Tuning a nanobody against a YacL family protein

The nanobody covers a group of β-strands and the neighbouring loops and helical turns on a YacL family protein from Pasteurella skyensis. This surface mixes acidic side chains with aromatic ones, a lysine and some exposed backbone. All structures and binding changes here come from computation, with nothing measured in the lab.

Target, possibly one domain of the protein: MEYQFTRTALGMIAKCSMEHEAFAYWINNELEGTSDLTLILNKVAECKKVYPSPFEWSLKGKEYSLYIENDEVTVKANNLAATNIEKEQLEEGFDFYTQESFAICGIDDFEQFLLAYQSF

Starting nanobody: QVQLVESVGGLVQPGDSLRLSCAASGPGFHAYNFAWFRQVPGKEREFVSHIDFFDIINYADSVEGRFTISRDSAKRTVYLQMNTLAPEDTAAYYCAAVLGGSIRYPLPSDYDSWGQGTLVTVSS

Numbering runs sequentially along each chain, without an antibody scheme. At the start, CDR1 lies by the target's Tyr67, Glu69 and Glu72, CDR2 by its Lys76, Leu80 and Tyr97, and CDR3 along its Gly93 to Phe96. Each candidate is built from, and compared with, the best design so far.

1. The G100M/S102W variant looks like a worse binder than the starting design in the prediction. In the original CDR3, Gly100 grazes the target's Phe102 and Ser102 rests against its Phe96. The variant cannot be placed reliably, so its contacts are unknown and neither replacement can be singled out. Both are dropped.

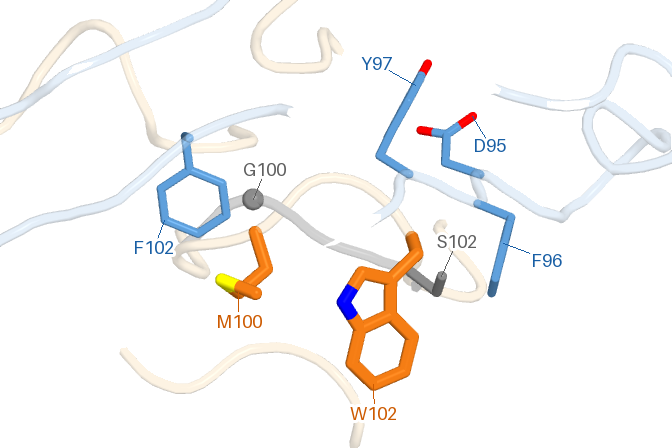
G100M/S102W laid onto the earlier pose near target Phe96 and Phe102, with old side chains gray, new ones orange and target residues blue. Each close-up shows one of several predicted models, with close polar atoms joined by dashes; only those that persist from model to model count as bonds in the text.

2. Introducing H30W/H50N decreases the predicted affinity. The binder's His30 normally lies against target Tyr67 and hydrogen-bonds through its backbone to Lys76, while His50 in CDR2 bonds to target Asp95. No trustworthy complex emerges. A bulkier ring at 30 or a shorter reach at 50 could be responsible, and both histidines stay.

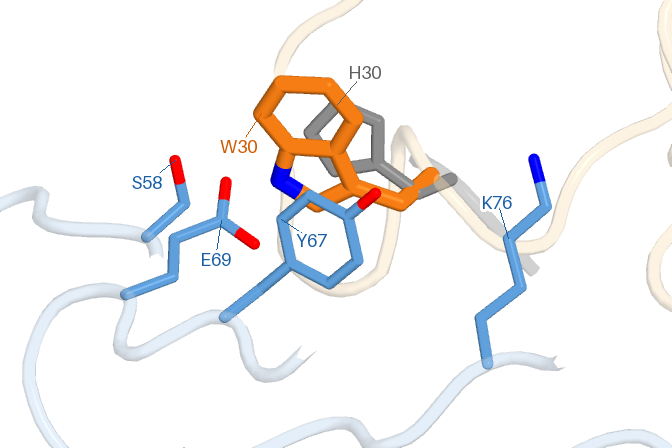
H30W beside target Tyr67, Glu69 and Lys76.

3. With D52G, the binder is expected to hold the target less firmly. Asp52 in CDR2 sits close to the like charge of target Asp95, but also touches and hydrogen-bonds to Tyr97. The variant's position is uncertain. I infer that the Tyr97 contact, or the loop shape that aspartate supports, is worth more than removing the repulsion. Asp52 remains.

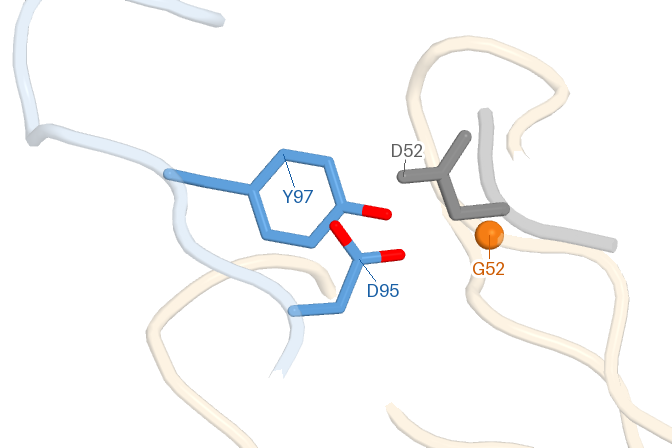
D52G with target Asp95 and Tyr97.

4. H30Y/F54L looks like a weaker binder in the model. Besides changing His30, it removes the CDR2 ring of Phe54, which spreads over the target's Ala77 to Leu80 and Tyr97. Leucine is still hydrophobic but offers less flat surface. With no dependable arrangement to inspect, the cause stays open, and the pair is discarded.

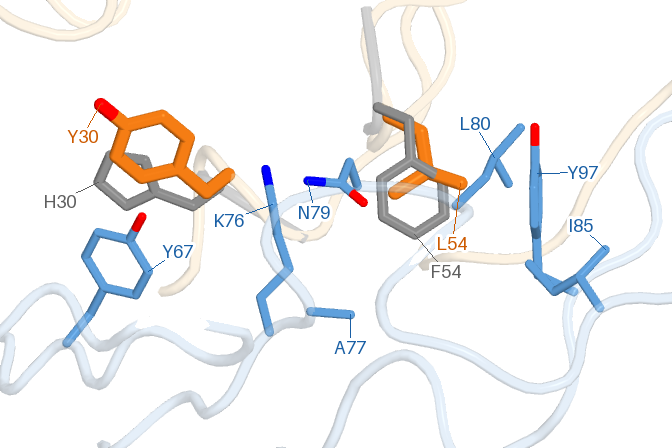
H30Y/F54L laid onto the earlier pose, near target Tyr67, Lys76, Leu80 and Tyr97.

5. Introducing F54L/R104L lowers the computed affinity. The Phe54 ring goes again, this time with CDR3's Arg104, which leans on target Phe94. The new contacts cannot be established. Leu54 is common to this candidate and the last, which casts suspicion on it without isolating it. Neither replacement is kept.

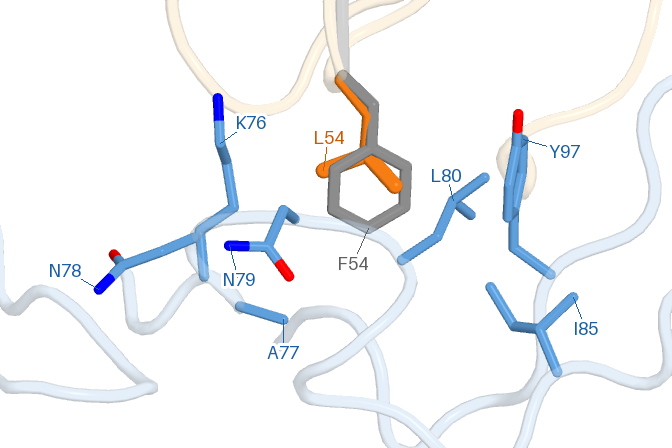
F54L laid onto the earlier pose, among target Ala77, Leu80 and Tyr97.

6. With H30E/F54N, the predicted hold on the target is looser, and the binder finds no convincing placement. Glutamate at 30 would bring negative charge near target Glu69, and asparagine at 54 would put a small polar group where a ring covered Leu80 and Tyr97. Either could plausibly hurt, so both are left behind.

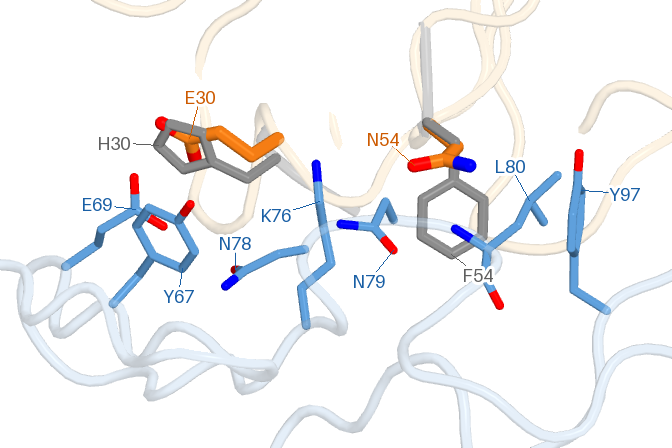
H30E/F54N laid onto the earlier pose, near target Tyr67, Glu69, Leu80 and Tyr97.

7. The S102R variant is predicted to bind neither better nor worse than the best design so far. Arginine keeps serine's contact with target Phe96, reaches Phe94 and forms a salt bridge with Glu91. Position 102 evidently has room for a long side chain, but an exposed ion pair may only repay the cost of shedding water and losing flexibility. Ser102 stays.

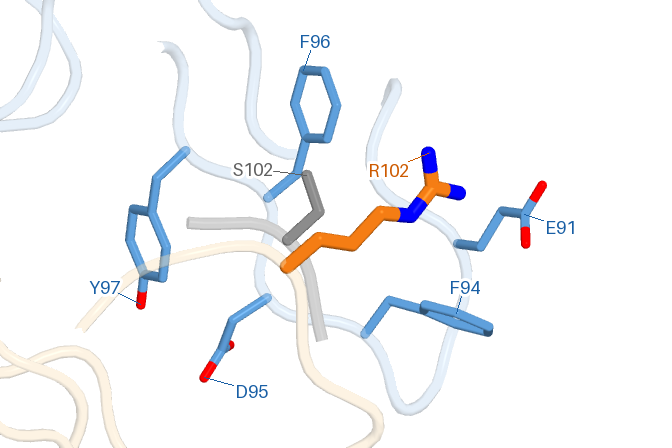
S102R with target Glu91, Phe94 and Phe96.

8. Introducing D52A/P106K reduces the modelled affinity. Alanine cannot make Asp52's hydrogen bond to target Tyr97, and lysine removes the rigid CDR3 proline that sits against target Gly93. The complex is too uncertain to read. The result agrees with D52G, though the proline may matter too, and the pair is dropped.

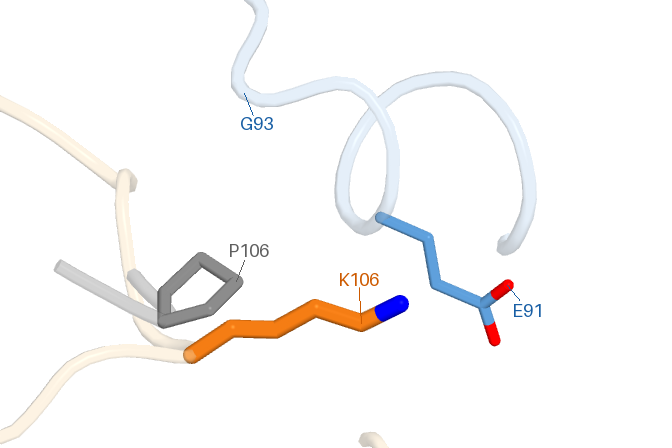
P106K near target Glu91 and Gly93.

9. With D52N/Y105F, the binder is predicted to hold the target just as firmly. Asn52 keeps the hydrogen bond to target Tyr97 and turns the repulsion with Asp95 into another bond. In CDR3, Phe105 still covers target Gly93 and Phe94, bonding to Gly93 backbone to backbone where tyrosine used its hydroxyl. Both may be harmless, or their effects may cancel. Neither is adopted.

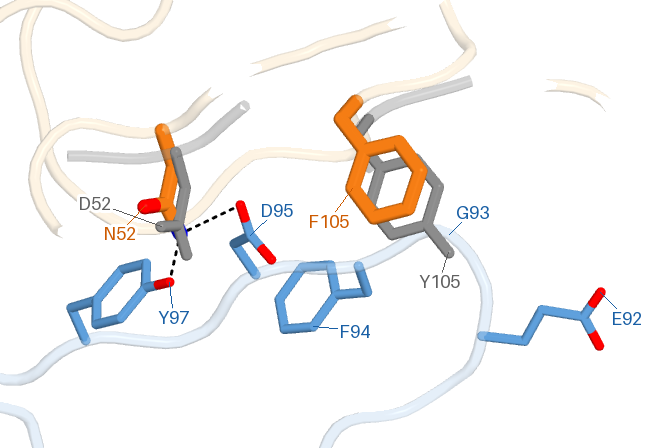
D52N/Y105F with target Gly93, Phe94, Asp95 and Tyr97.

10. F53Y/G101L looks no better and no worse in the prediction. The binder shifts on the target. Tyr53 in CDR2 stays on target Lys76 and adds hydrogen bonds to Ser101, but leaves Tyr97 and Phe102. Leu101 in CDR3 reaches target Ile85, Leu90 and Ser101, where glycine made only glancing contact. The binder's Asp52 loses Tyr97, so gains and losses seem to balance, and the starting design stands.

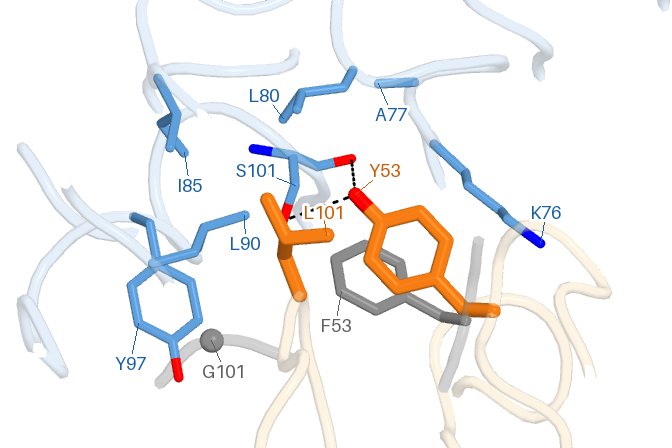
F53Y/G101L with target Lys76, Ile85, Leu90 and Ser101.

11. Introducing H30M decreases the expected affinity and leaves the binder without a well-defined position. This change is made alone, so it shows that position 30 is sensitive by itself. Tryptophan, tyrosine and glutamate also appeared only in weaker predictions, suggesting that histidine's compact polar ring suits the spot by target Tyr67. His30 is retained.

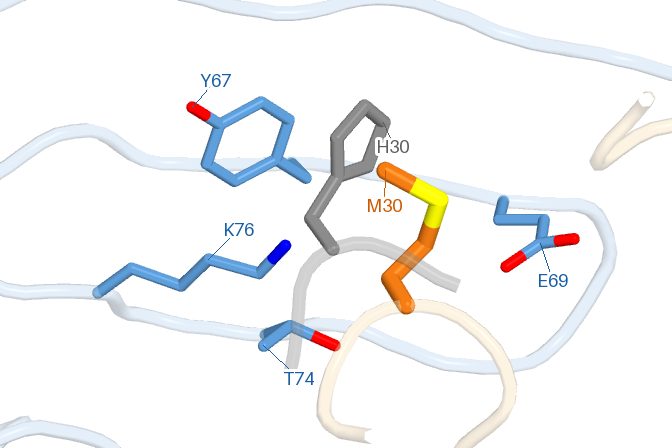
H30M among target Tyr67, Glu69, Thr74 and Lys76.

12. With Y32R/F53L, the binder is predicted to hold the target far more firmly. Tyr32 in CDR1 had no steady contact, whereas Arg32 forms a salt bridge with target Glu72. Leu53 keeps its backbone bond to target Lys76 and its packing against Lys76 and Phe102, giving up Tyr97 and Ser101. CDR1 also rearranges its backbone bonds: Gly26 reaches target Asn70, and Phe29 and His30 take over Glu69 from Gly28. A better-anchored CDR1 is a reasonable explanation, though Leu53 may contribute. Both are carried forward.

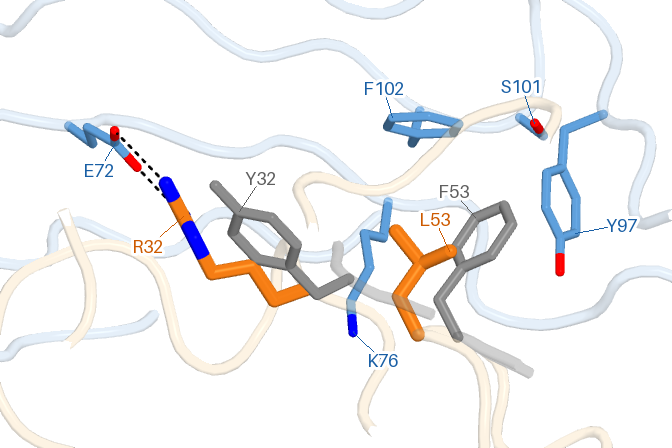
Y32R/F53L with target Glu72, Lys76 and Phe102.

13. The A31S variant looks like a better binder in the model. Alanine at this CDR1 position now touches target Thr74 and Ile104. Serine preserves that fit and adds a hydrogen bond to Glu72, the partner of the binder's Arg32. A small hydroxyl seems well suited to the edge of this acidic patch, and Ser31 joins the best design so far.

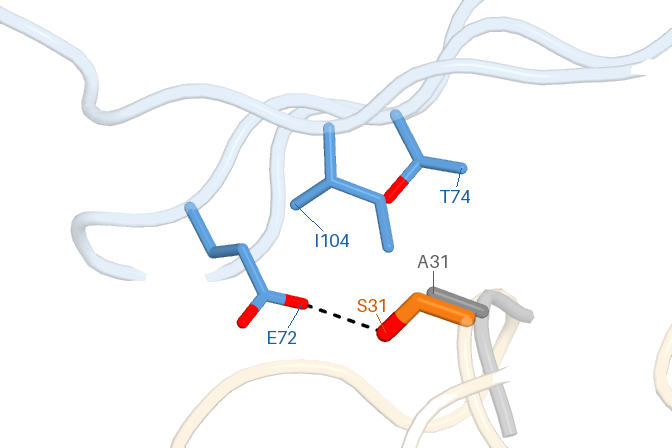
A31S with target Glu72, Thr74 and Ile104.

14. Introducing D52E/Y105R lowers the predicted affinity. Glu52 still bonds to target Tyr97 but loses the salt bridge with Lys87 that Asp52 has in the current design. Arg105 makes no lasting contact, whereas tyrosine bonded to target Gly93 and covered Gly93 to Asp95. The backbone bonds from binder His30 and Leu53 to target Lys76 also disappear. Since Phe105 was tolerated, losing the ring is a plausible cause, but not an isolated one. The pair is rejected.

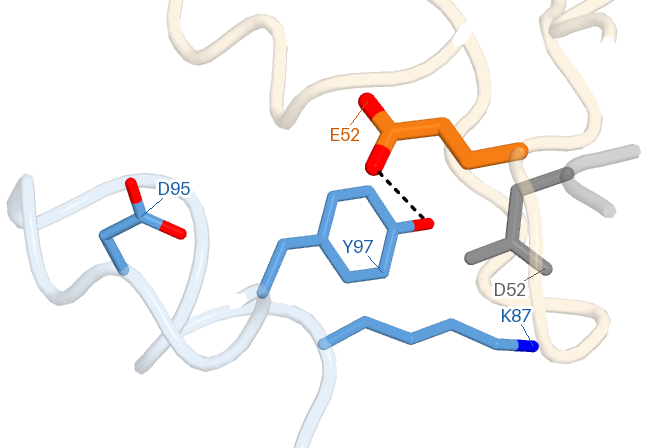
D52E with target Lys87, Asp95 and Tyr97.

15. With R104Y, the computed hold on the target is about the same. Tyrosine lies against target Gly93, where arginine touched Phe94. The binder's Ile103 picks up target Leu90 and Tyr97, while its Asp52 loses the Lys87 bridge and some Tyr97 packing. Positive charge at 104 appears dispensable, but the exchange brings no gain and Arg104 stays.

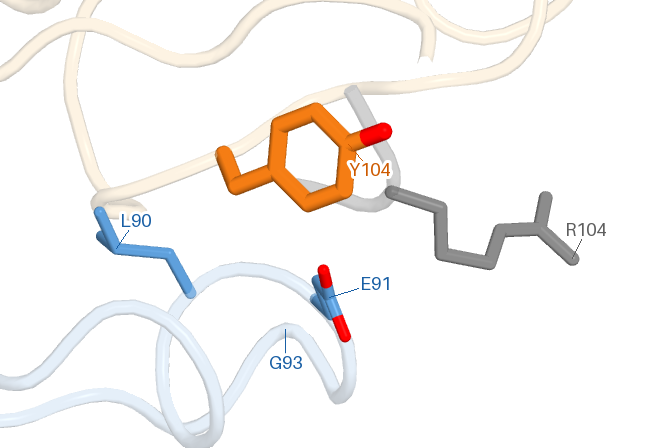
R104Y, with the old binder laid onto the new pose, near target Leu90, Glu91 and Gly93.

16. G26R/G101N is predicted to be a better binder than the best design so far. Arg26 in CDR1 only brushes target Pro52 and Asn70, losing glycine's backbone bond. Asn101 does much more than the glycine it replaces: it pairs backbone to backbone with target Tyr97, hydrogen-bonds to the backbone of Tyr97 and Thr98 and to Ser101, and nestles against Tyr97 and Phe102. This seems to outweigh the loss of the binder's Ser31 bond to Glu72 and Asp52 bridge to Lys87. The contacts point to Asn101, although it is never tested alone. Both replacements are kept.

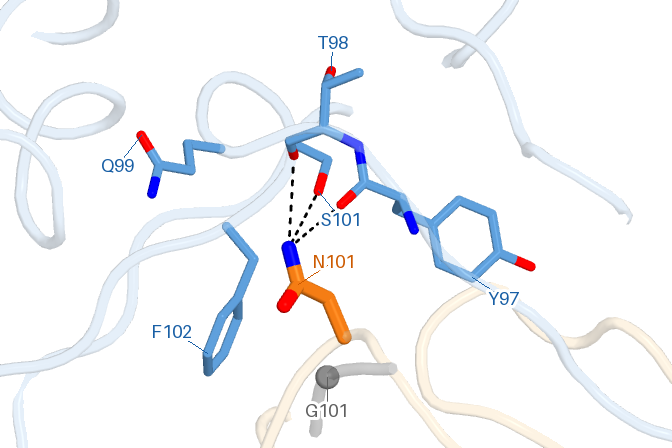
G101N with target Tyr97, Thr98, Ser101 and Phe102.

17. Introducing R32Y/N101R decreases the modelled affinity. Tyr32 only skims target Glu72, so the salt bridge is gone. Arg101 keeps the bonds to target Tyr97 and stretches along Thr98 and Gln99, but lacks asparagine's bonds to Thr98 and Ser101. The extra packing apparently cannot replace these polar contacts, and neither change is taken up.

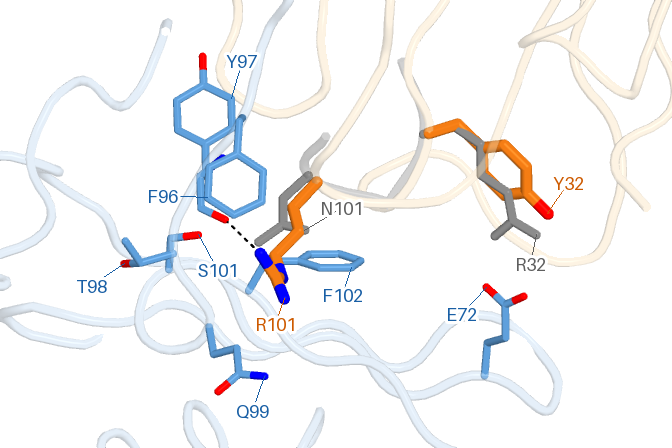
R32Y/N101R with target Glu72, Tyr97, Thr98 and Gln99.

18. With R32Y/I103R, the binder is expected to hold the target far less firmly. Tyr32 manages a hydrogen bond to target Glu72 in place of the salt bridge. Arg103 touches target Asp95 but forms no ion pair and loses isoleucine's backbone pairing with it. The binder's Asn101 also loses its backbone pairing with Tyr97 and its bond to Thr98. Loosening of CDR3 may explain why this drop exceeds the previous one, which shares R32Y. Both are discarded.

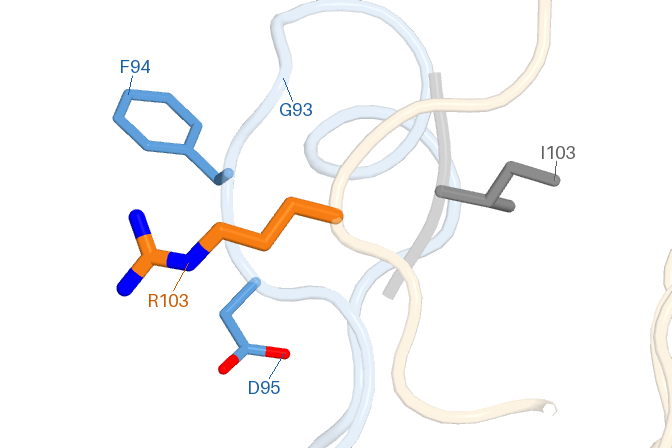
I103R with target Gly93, Phe94 and Asp95.

The best design overall is candidate 16, carrying G26R/A31S/Y32R/F53L/G101N. It is predicted to bind far better than the start, with a confidently modelled interface.

Final nanobody: QVQLVESVGGLVQPGDSLRLSCAASRPGFHSRNFAWFRQVPGKEREFVSHIDLFDIINYADSVEGRFTISRDSAKRTVYLQMNTLAPEDTAAYYCAAVLGNSIRYPLPSDYDSWGQGTLVTVSS

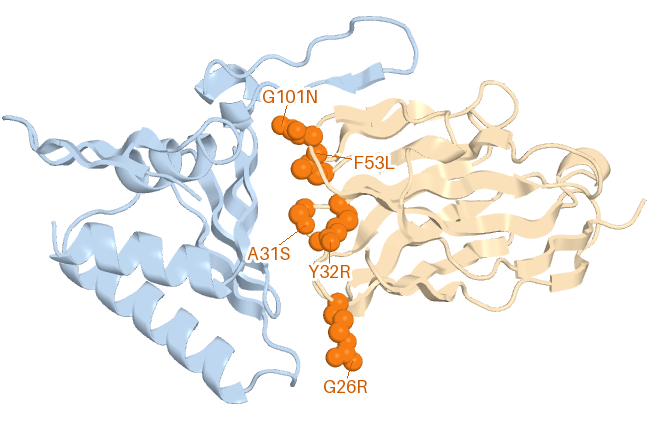
The final complex, with the target pale blue, the binder pale orange and side chains that differ from the start as orange spheres.

At the target's acidic strands, the predictions favor a binder with arginine at 32 facing Glu72, a small serine at 31, and histidine at 30 against Tyr67, with CDR1 backbone bonding to Glu69 and Asn70. The binder's framework Arg76, never varied, adds salt bridges to Glu56 and Glu69.

Around target Lys76, Leu80 and Tyr97, they favor a short hydrogen-bonding side chain at binder position 52, either aspartate or asparagine, with leucine at 53 and phenylalanine at 54. Along target Gly93 to Thr98, they favor a CDR3 that pairs with exposed backbone, using asparagine at 101, isoleucine at 103 and an aromatic ring at 105. Binder positions 102 and 104 each accept a quite different side chain without benefit.

The clearest things to avoid are glycine at 52 and methionine at 30, each unfavorable on its own. Evidence from paired replacements also argues against giving up Arg32 or Phe54, and against arginine at 103 or 105, where the predictions favor intact backbone pairing over added positive charge.